Reading an antibody interface, one mutant at a time

The target is an iron-sulfur cluster assembly accessory protein from Alphaproteobacteria. The site combines an acidic stretch of loop and strand with a helical surface bearing both charged and hydrophobic side chains.

Target sequence: MTHDFSLSSGAKKRISEILSEQNKDTAEKSGVRILVDSGGCNGFQYKFSVDTTNTAEDIIIEEDGAIVIIDKISLDLLKGSELQYEDELMGAHFKIKNPNAASSCGCGNSFSLADEE

The starting binder is an antibody Fv, with chains VH and VL: VH: DVQLQESGPSLVKPSQTLSLTCSVTGDSITNDFWSWIRKFPGNRLEYMGYVNYGGRTYYNPSLKSRISITRDTSKNQYYLDLNSVTTEDTATYYCANDSFDYWGQGTLVTVSA VL: DIVLTQSPATLSVTPGNSVSLSCRASQSVGMLLHWYQQKSHESPRLLIKFTNMLMSGIPSRFSGSGSGTDFTLSINSVETEDFGMYFCQQVMQYPYTFGGGTKLEIK

Computed backbone of the complex, before any changes:
């Protein structure tokens, strides 16, 4: 599927690692859900979670063992964006590089490593 | 470029089933959500429903069990069936993707005895 | 269903003047509102997504603003090709709904 939304190699690697740990003791496949919700600094905010369910309105992106779940409205808002994973001295987190956003804001849009929480 | 074109009868008798085809070129219908919208005389627009890339559907409750949206991925087409039509179903019918970037030209369907 | 009320129903304007079209939602739709232009015998043309995201190929004289329940489409320096019907649409929840339209006509 071509949705004008991409995953960086770092994001794919990290998602694959998270999902491998999540699926270790369960038969259910999970994915990292990306949600663009109303609110936040620019009228929208990004939310990341692990999810085992989806609806008819979801699009599933699977690349190199990384599974991402995005509802159709969130994906429309994310056109031209890239999901990145940053491992910086202040912490590791997922980040959206969205050319349509005026700025990014730390509040309400991060997914932390489980070991670092 | 993605293009959509509606086809089907322009005249349908009351109580019959209205059947329309949307032919999609420039992309596979397995890559998006595909919807039907209609415009009544008097400029009222109504969202009818969608079929998603995997064949699951949503239907506007106002159409209840009268509506069916299906697809044929080998022909790259999706379809509208509206059962038990009345003169109140007279409208211009549009196919579009469900993000509304692409619309067909529209086809006028008149329901008349 | 979320009801969208557009006003005015008809707006007469001399080319070159600026106008604003109103869309009011019966409940909050956040920023999830689109604007369309429709000319006679044509399909709807998407102008703006998500309140203020101008679509490619749409002249910059078009802009959108608002949030929640109150939304505005603005056209600076109306040109003769701008006359026609304008509709708003909410995409907050299914079924998606449209406003009743504003007719923009030459004065």
């Amino acid at each position: 599927m071509t949705h004008d939304f991409s995953l960086s190699s770092g994001a794919k690697k990290r998602i694959s690692e998270i999902l491998s740990e999540q699926n270790k003791d369960t038969a259910e496949k999970s994915g990292v859900r990306i949600l663009v919700d109303s609110g936040g600094c620019n009228g929208f905010q990004y939310k990341f979670s692990v999810d085992t369910t989806n609806t008819a309105e979801d699009i599933i992106i699977e690349e190199d063992g990384a599974i991402v779940i995005i509802d159709k409205i969130s994906l429309d808002l994310l056109k031209g964006s890239e999901l990145q994973y940053e491992d910086e001295l202040m912490g590791a987190h997922f980040k959206i590089k969205n050319p349509n956003a005026a700025s990014s804001c730390g509040c309400g849009n991060s997914f932390s490593l489980a070991d670092e929480e | 470029d993605v293009q959509l074109q509606e086809s089907g009868p322009s005249l349908v008798k009351p109580s019959q089933t209205l059947s329309l085809t949307c032919s999609v070129t420039g992309d596979s219908i397995t890559n998006d959500f595909w919807s039907w919208i209609r415009k009544f005389p008097g400029n009222r627009l109504e969202y009818m429903g969608y079929v998603n890339y995997g064949g699951r559907t949503y239907y506007n409750p106002s159409l209840k069990s009268r509506i069916s949206i299906t697809r044929d991925t080998s022909k790259n087409q999706y379809y509208l069936d509206l059962n038990s039509v009345t003169t109140e179903d007279t409208a211009t019918y549009y196919c579009a993707n469900d993000s509304f970037d692409y619309w067909g030209q529209g086809t006028l369907v008149t329901v008349s005895a | 269903d979320i009801v969208l009320t557009q006003s005015p129903a008809t707006l007469s304007v001399t080319p070159g003047n600026s106008v604003s079209l109103s869309c009011r939602a019966s409940q909050s739709v956040g920023m999830l509102l689109h604007w369309y232009q429709q000319k006679s015998h044509e399909s709807p043309r998407l102008l703006i997504k998500f309140t203020n995201m101008l679509m490619s190929g749409i002249p910059s004289r078009f802009s959108g603003s608002g949030s929640g329940t109150d939304f505005t489409l603005s056209i600076n320096s109306v040109e003769t090709e701008d006359f026609g019907m304008y509709f708003c649409q909410q995409v907050m929840q299914y079924p998606y709904t449209f406003g009743g339209g504003t007719k923009l006509e030459i004065k």

Numbering runs sequentially along each chain. At the outset, VH covers target Ala56 to Ile59 and reaches Lys72, while VL lies against target Ile73, Asp76 and Leu77. All structures and outcomes here come from computer prediction, not from measurement. Each mutant is made from, and compared with, the baseline, meaning the best design so far.

Q: VL Phe50 rests against target Asp76 and Leu77. What happens on changing phenylalanine 50 to tryptophan?

A: This is expected to hurt badly, and no reliable binding arrangement emerges. The larger double ring may not fit beside the helix.

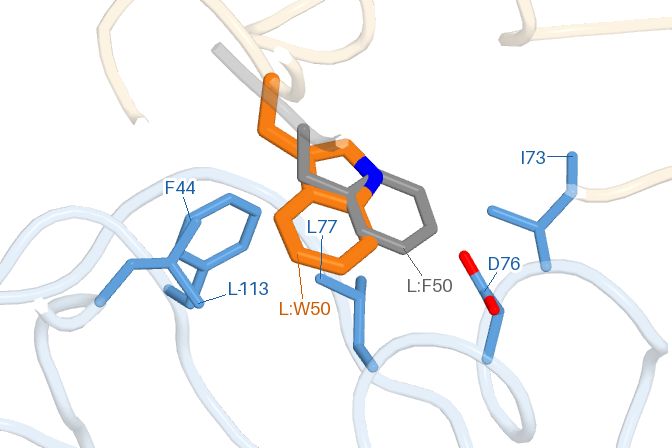
VL phenylalanine 50 (gray) to tryptophan (orange), with target residues including Asp76 and Leu77 in blue. Each close-up shows one of several predicted models, with close polar atoms joined by dashes; some don't hold up in repeat predictions, and the text doesn't count them.

Q: VL Met31 touches target Phe44. What about methionine 31 to tyrosine?

A: Predicted stability is essentially unchanged, and the baseline stays. Tyrosine also meets Phe44, so either side chain seems to serve. Contacts shift elsewhere, including a new hydrogen bond from VH Ser99 to target Lys79, without net benefit.

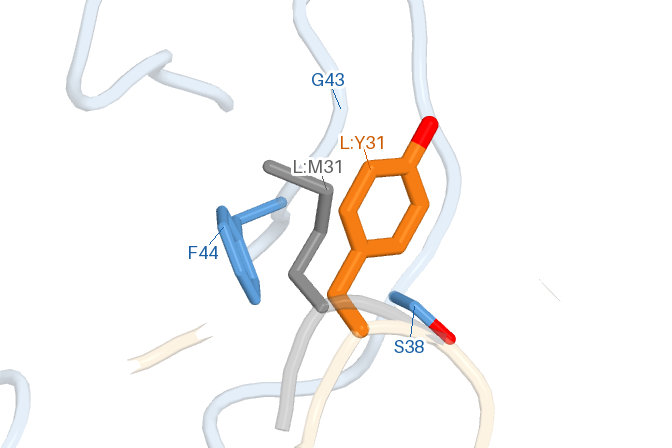
VL methionine 31 to tyrosine, near target Ser38, Gly43 and Phe44.

Q: VH Phe33 contacts target Ala56, Glu57, Ile59 and Lys72. VL Lys49 forms a salt bridge with target Asp76, though it lies near target Lys79. What if we combine VH phenylalanine 33 to isoleucine with VL lysine 49 to aspartate?

A: The pair is predicted to destabilize the complex severely, leaving its geometry uncertain. Losing the broad ring could be responsible, as could placing a negative charge beside Asp76.

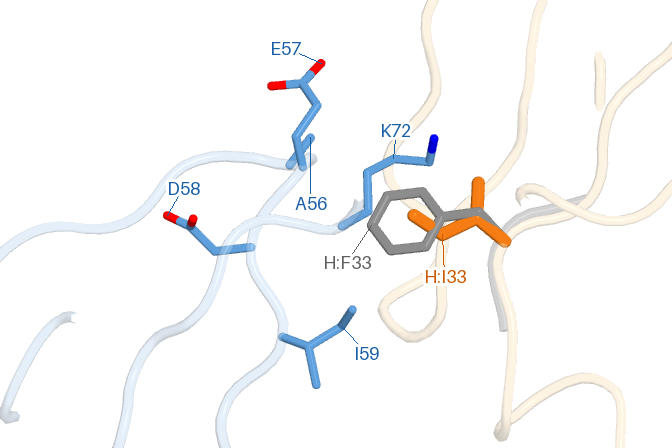
VH phenylalanine 33 to isoleucine, overlaid on the baseline pose near target Glu57, Ile59 and Lys72.

Q: VL Phe50 lies on target Asp76 and Leu77, while VL Met55 has no lasting target contact. How do phenylalanine 50 to tyrosine and methionine 55 to leucine fare?

A: They are expected to help, and both enter the baseline. Tyr50 hydrogen-bonds to Asp76 and packs against target Ile73, Asp76, Leu77 and Leu113, whereas Leu55 only grazes target Glu116. Adding a hydroxyl while keeping the ring is a plausible benefit, but neither mutation is tested alone.

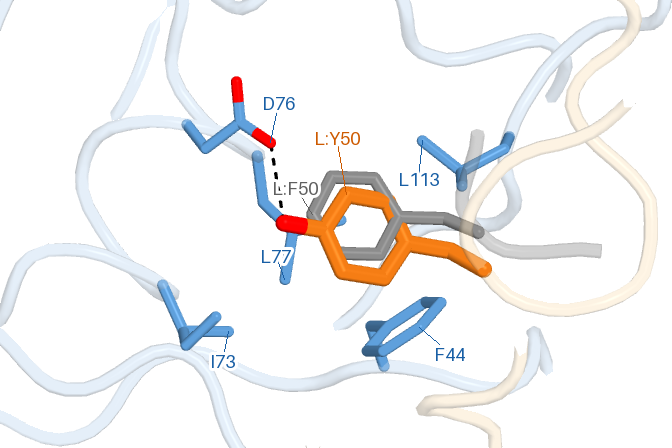
VL phenylalanine 50 to tyrosine, with target Ile73, Asp76, Leu77 and Leu113.

Q: VL Tyr50 now holds those contacts, and VH Arg56 touches target Ala56. What follows from VH arginine 56 to threonine plus VL tyrosine 50 to lysine?

A: A large loss of stability is predicted, with no dependable structure. Lysine probably suits this partly hydrophobic patch poorly despite nearby Asp76, although the threonine may contribute.

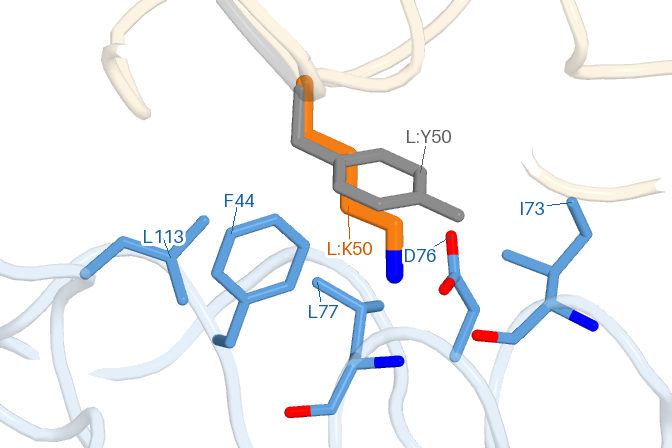
VL tyrosine 50 to lysine, overlaid on the baseline pose near target Asp76 and Leu77.

Q: VH Asp98 engages target Lys72 through a salt bridge, a backbone hydrogen bond and packing. VL Leu54 brushes target Asp115 and Glu116. What of VH aspartate 98 to asparagine with VL leucine 54 to tyrosine?

A: This mutant is expected to hurt greatly, and the antibody cannot be placed with confidence. Asparagine keeps the shape but lacks the charge, which suggests the salt bridge matters. The bulkier tyrosine remains another suspect.

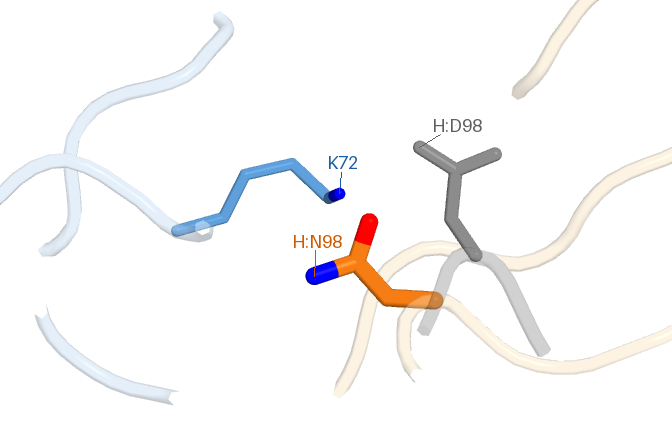
VH aspartate 98 to asparagine, overlaid on the baseline pose beside target Lys72.

Q: VH Phe33 spans target Ala56, Glu57, Ile59 and Lys72. What does phenylalanine 33 to leucine do alone?

A: It is predicted to destabilize the complex. Leucine retains only Glu57, while VL Leu32 loses target Ile73 and VL Tyr50 loses target Leu113. Hydrophobicity alone appears insufficient, perhaps because the flat ring is what reaches from loop to helix.

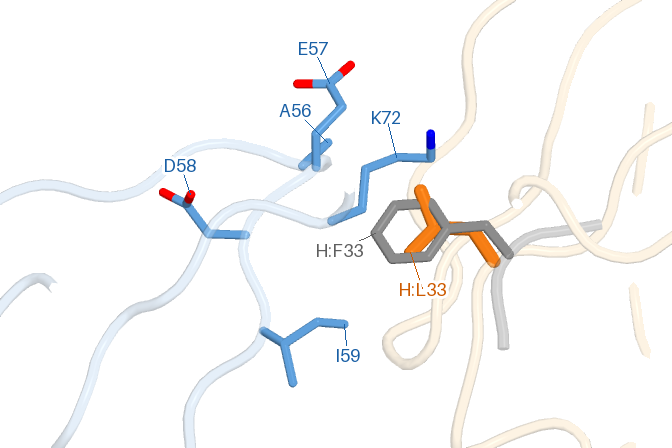
VH phenylalanine 33 to leucine, with target Ala56, Glu57, Ile59 and Lys72.

Q: VL Leu32 sits against target Ile73. How does leucine 32 to glycine turn out?

A: Severe destabilization is predicted, and no convincing arrangement is found. Removing the side chain likely leaves a gap over Ile73 and may loosen the antibody loop.

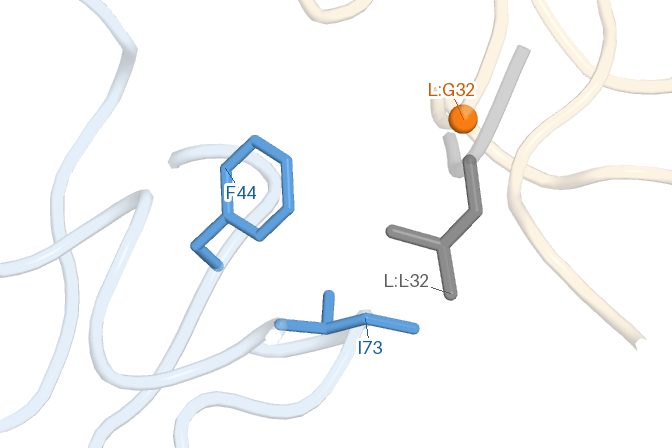
VL leucine 32 to glycine, near target Phe44 and Ile73.

Q: VH Tyr58 skims target Glu57, and VL Tyr50 bonds to target Asp76 amid hydrophobic neighbours. What comes of VH tyrosine 58 to phenylalanine with VL tyrosine 50 to lysine?

A: The combination is expected to hurt badly, yielding no trustworthy pose. Lys50 has now fared poorly with two different partners, which points toward it as the cause without isolating it.

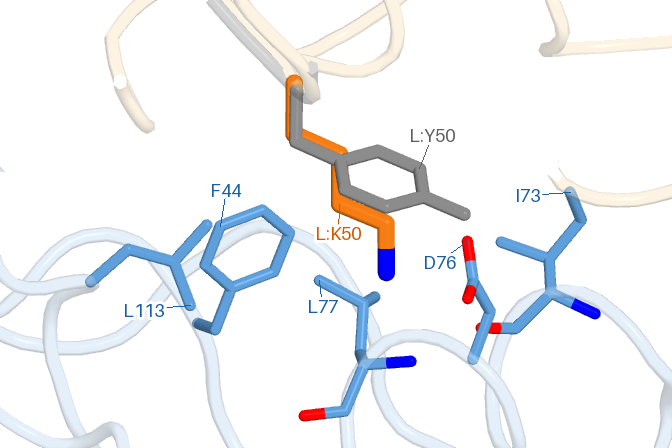
VL tyrosine 50 to lysine, superimposed on the baseline pose with target Ile73, Asp76 and Leu113.

Q: VH Phe33 bridges the target's acidic loop and Lys72. VL Asn52 lightly touches target Leu113 and Asp115, and VL Leu54 grazes Asp115 and Glu116. What if we make VH phenylalanine 33 to glutamate, VL asparagine 52 to serine and VL leucine 54 to valine?

A: Together they are predicted to destabilize the complex. Glu33 forms a salt bridge with Lys72, and Val54 gains backbone hydrogen bonds to Asp115 and Glu116. However, the ring's packing disappears, along with hydrogen bonds from VH Asp98 and VL Tyr96 to Lys72 and from VH Tyr53 to target Asp58. Those central losses seem to outweigh the gains.

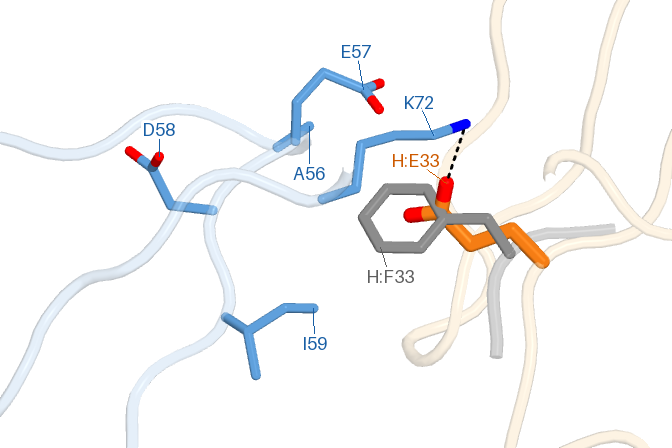
VH phenylalanine 33 to glutamate, with target Glu57, Asp58 and Lys72.

Q: VH Tyr58 skims target Glu57, VL Tyr94 packs against it, and VL Tyr50 bonds to target Asp76. How about VH tyrosine 58 to threonine, VL tyrosine 50 to phenylalanine and VL tyrosine 94 to histidine?

A: The expected effect is neutral, so none is kept. Phe50 preserves the packing without the hydrogen bond, His94 bonds to Glu57, and Thr58 stays marginal. VH Tyr50 also gains bonds to the backbone of target Ala56 and Glu57. Either these gains offset the missing bond to Asp76, or that bond matters little.

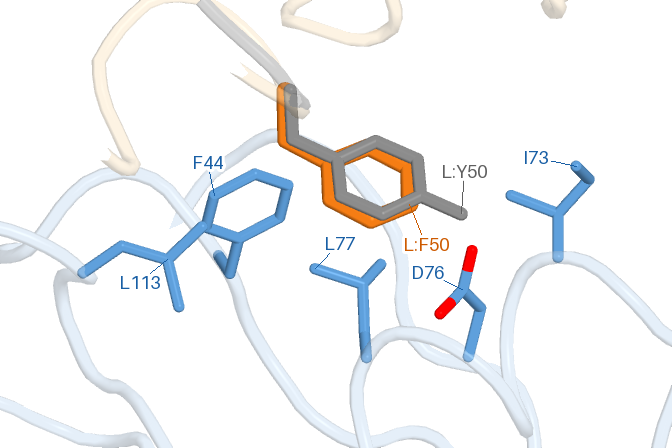
VL tyrosine 50 to phenylalanine, with target Ile73, Asp76, Leu77 and Leu113.

Q: VL Tyr50 covers target Ile73, Asp76, Leu77 and Leu113. What is the effect of tyrosine 50 to leucine?

A: It is predicted to destabilize the complex sharply, with no settled placement. Since tryptophan also fares badly, this position seems to favor a single six-membered aromatic ring.

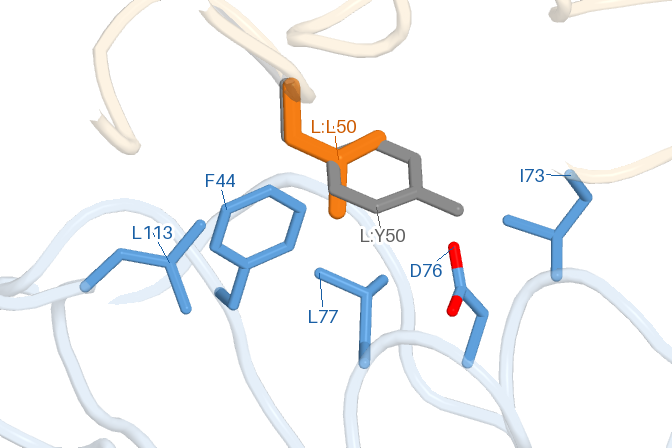
VL tyrosine 50 to leucine, overlaid on the baseline pose near target Ile73 and Leu77.

Q: VH Ser99 just reaches target Asp76, VL Tyr50 bonds to it, and VL Tyr94 rests on target Glu57. What happens with VH serine 99 to glutamine, VL tyrosine 50 to phenylalanine and VL tyrosine 94 to methionine?

A: These are expected to hurt greatly, and no contacts can be read reliably. Phe50 is tolerated in other designs, so suspicion falls on crowding by Gln99, loss of the ring at VL 94, or the combination.

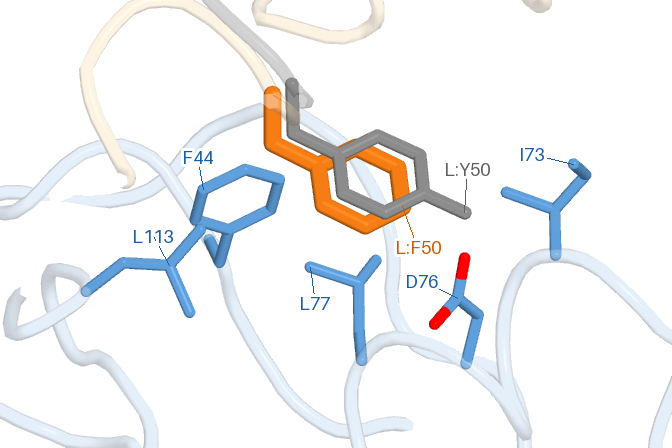
VL tyrosine 50 to phenylalanine, near target Phe44, Asp76 and Leu77.

Q: VH Arg56 leans on target Ala56. What does arginine 56 to glutamate do?

A: The charge reversal is predicted to stabilize the complex, and it joins the baseline. Glu56 still touches Ala56, while VL Tyr50 loses its contact with target Leu113. The contacts do not explain the gain, nor does simple charge matching, since this target loop is acidic.

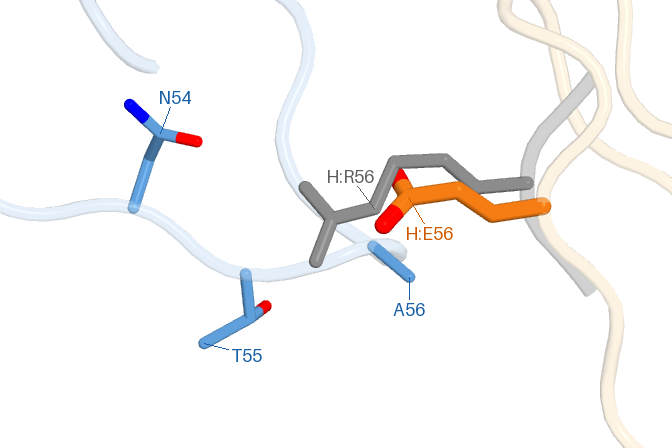
VH arginine 56 to glutamate, beside target Asn54, Thr55 and Ala56.

Q: VH Gly54 makes no consistent target contact, VL Leu32 meets target Ile73, and VL Ser56 brushes target Glu116. What about VH glycine 54 to isoleucine, VL leucine 32 to tryptophan and VL serine 56 to lysine?

A: Strong destabilization is predicted, without a credible bound structure. Tryptophan could crowd Ile73, or replacing glycine could strain its loop, but this mutant cannot separate the causes.

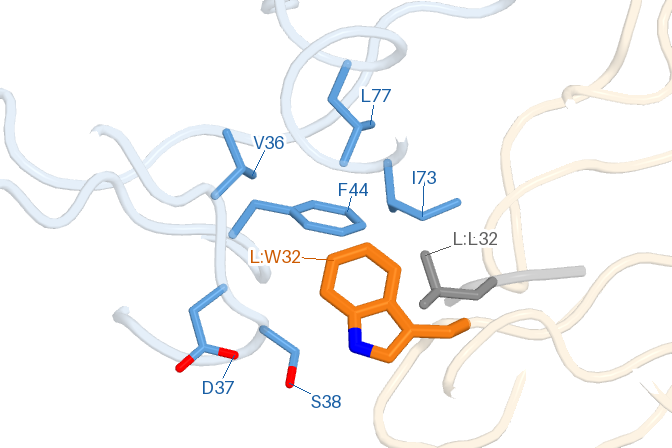
VL leucine 32 to tryptophan, near target Phe44, Ile73 and Leu77.

Q: With VL Leu32 still against target Ile73, what does leucine 32 to tryptophan do by itself?

A: It too is expected to hurt badly, leaving the pose unresolved, and so could account for the previous result. With glycine apparently too small and tryptophan too large, the space seems suited to a medium side chain.

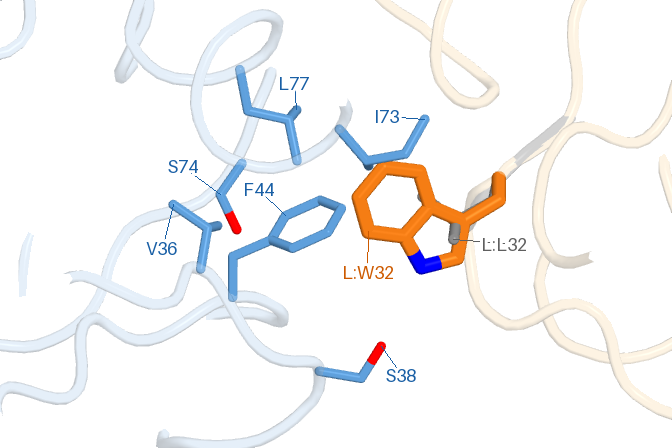
VL leucine 32 to tryptophan, overlaid on the baseline pose near target Phe44, Ile73 and Ser74.

Q: In VL, Asn52 grazes target Leu113 and Asp115, Leu54 grazes target Glu116, and Met92 has no persistent contact. What comes of asparagine 52 to glutamine, leucine 54 to methionine and methionine 92 to arginine?

A: The trio is predicted to stabilize the complex, and all are kept. Met54 packs against Asp115 and makes backbone hydrogen bonds to Asp115 and Glu116. Gln52 remains peripheral, and Arg92 finds no steady partner. VL Met53 also gains Asp115, VL Tyr50 regains Leu113, and VH Asn31 bonds to the backbone of target Thr2. Holding the target's C-terminal stretch may be the benefit. Valine at VL 54 makes similar bonds, but in a mutant that also loses VH Phe33.

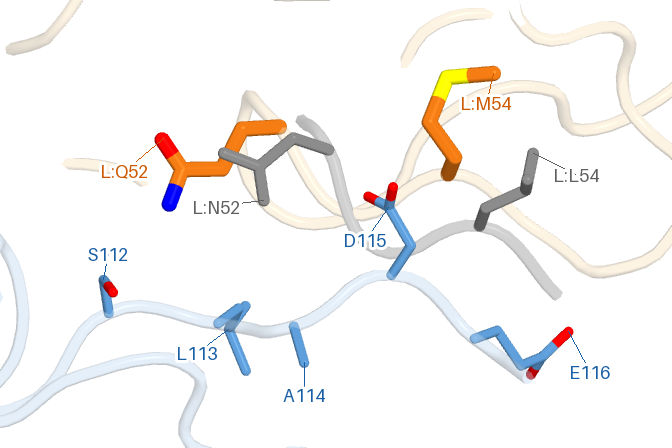
VL leucine 54 to methionine and asparagine 52 to glutamine, along target Ser112 to Glu116.

This mutant is the best design overall, carrying VH Glu56 and VL Tyr50, Gln52, Met54, Leu55 and Arg92. It is predicted to form a far more stable complex than the starting antibody, although confidence in its interface is only moderate.

Final sequences: VH: DVQLQESGPSLVKPSQTLSLTCSVTGDSITNDFWSWIRKFPGNRLEYMGYVNYGGETYYNPSLKSRISITRDTSKNQYYLDLNSVTTEDTATYYCANDSFDYWGQGTLVTVSA VL: DIVLTQSPATLSVTPGNSVSLSCRASQSVGMLLHWYQQKSHESPRLLIKYTQMMLSGIPSRFSGSGSGTDFTLSINSVETEDFGMYFCQQVRQYPYTFGGGTKLEIK

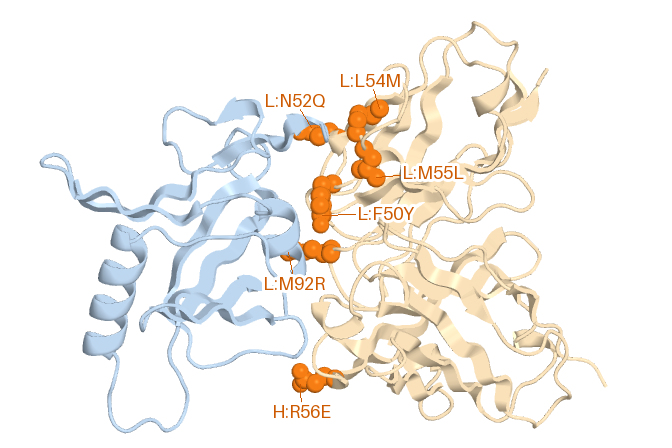
The whole final complex, with the target pale blue, the binder pale orange and side chains that differ from the start as orange spheres.

For this target, the predictions favor closely fitted packing at the centre. That means phenylalanine at VH 33 between the target's acidic loop and Lys72, leucine at VL 32 against target Ile73, and tyrosine or phenylalanine at VL 50 over target Asp76 and Leu77. The favored designs also pair VH Asp98 with target Lys72 and VL Lys49 with target Asp76, though neither charge is tested alone.

At the edges, the predictions favor glutamate over arginine at VH 56 and, more tentatively, backbone bonding from VL 54 to target Asp115 and Glu116. They argue against replacing the central rings with aliphatic or charged side chains, putting tryptophan at VL 32 or 50, emptying VL 32, or trading central packing for extra contacts at the rim.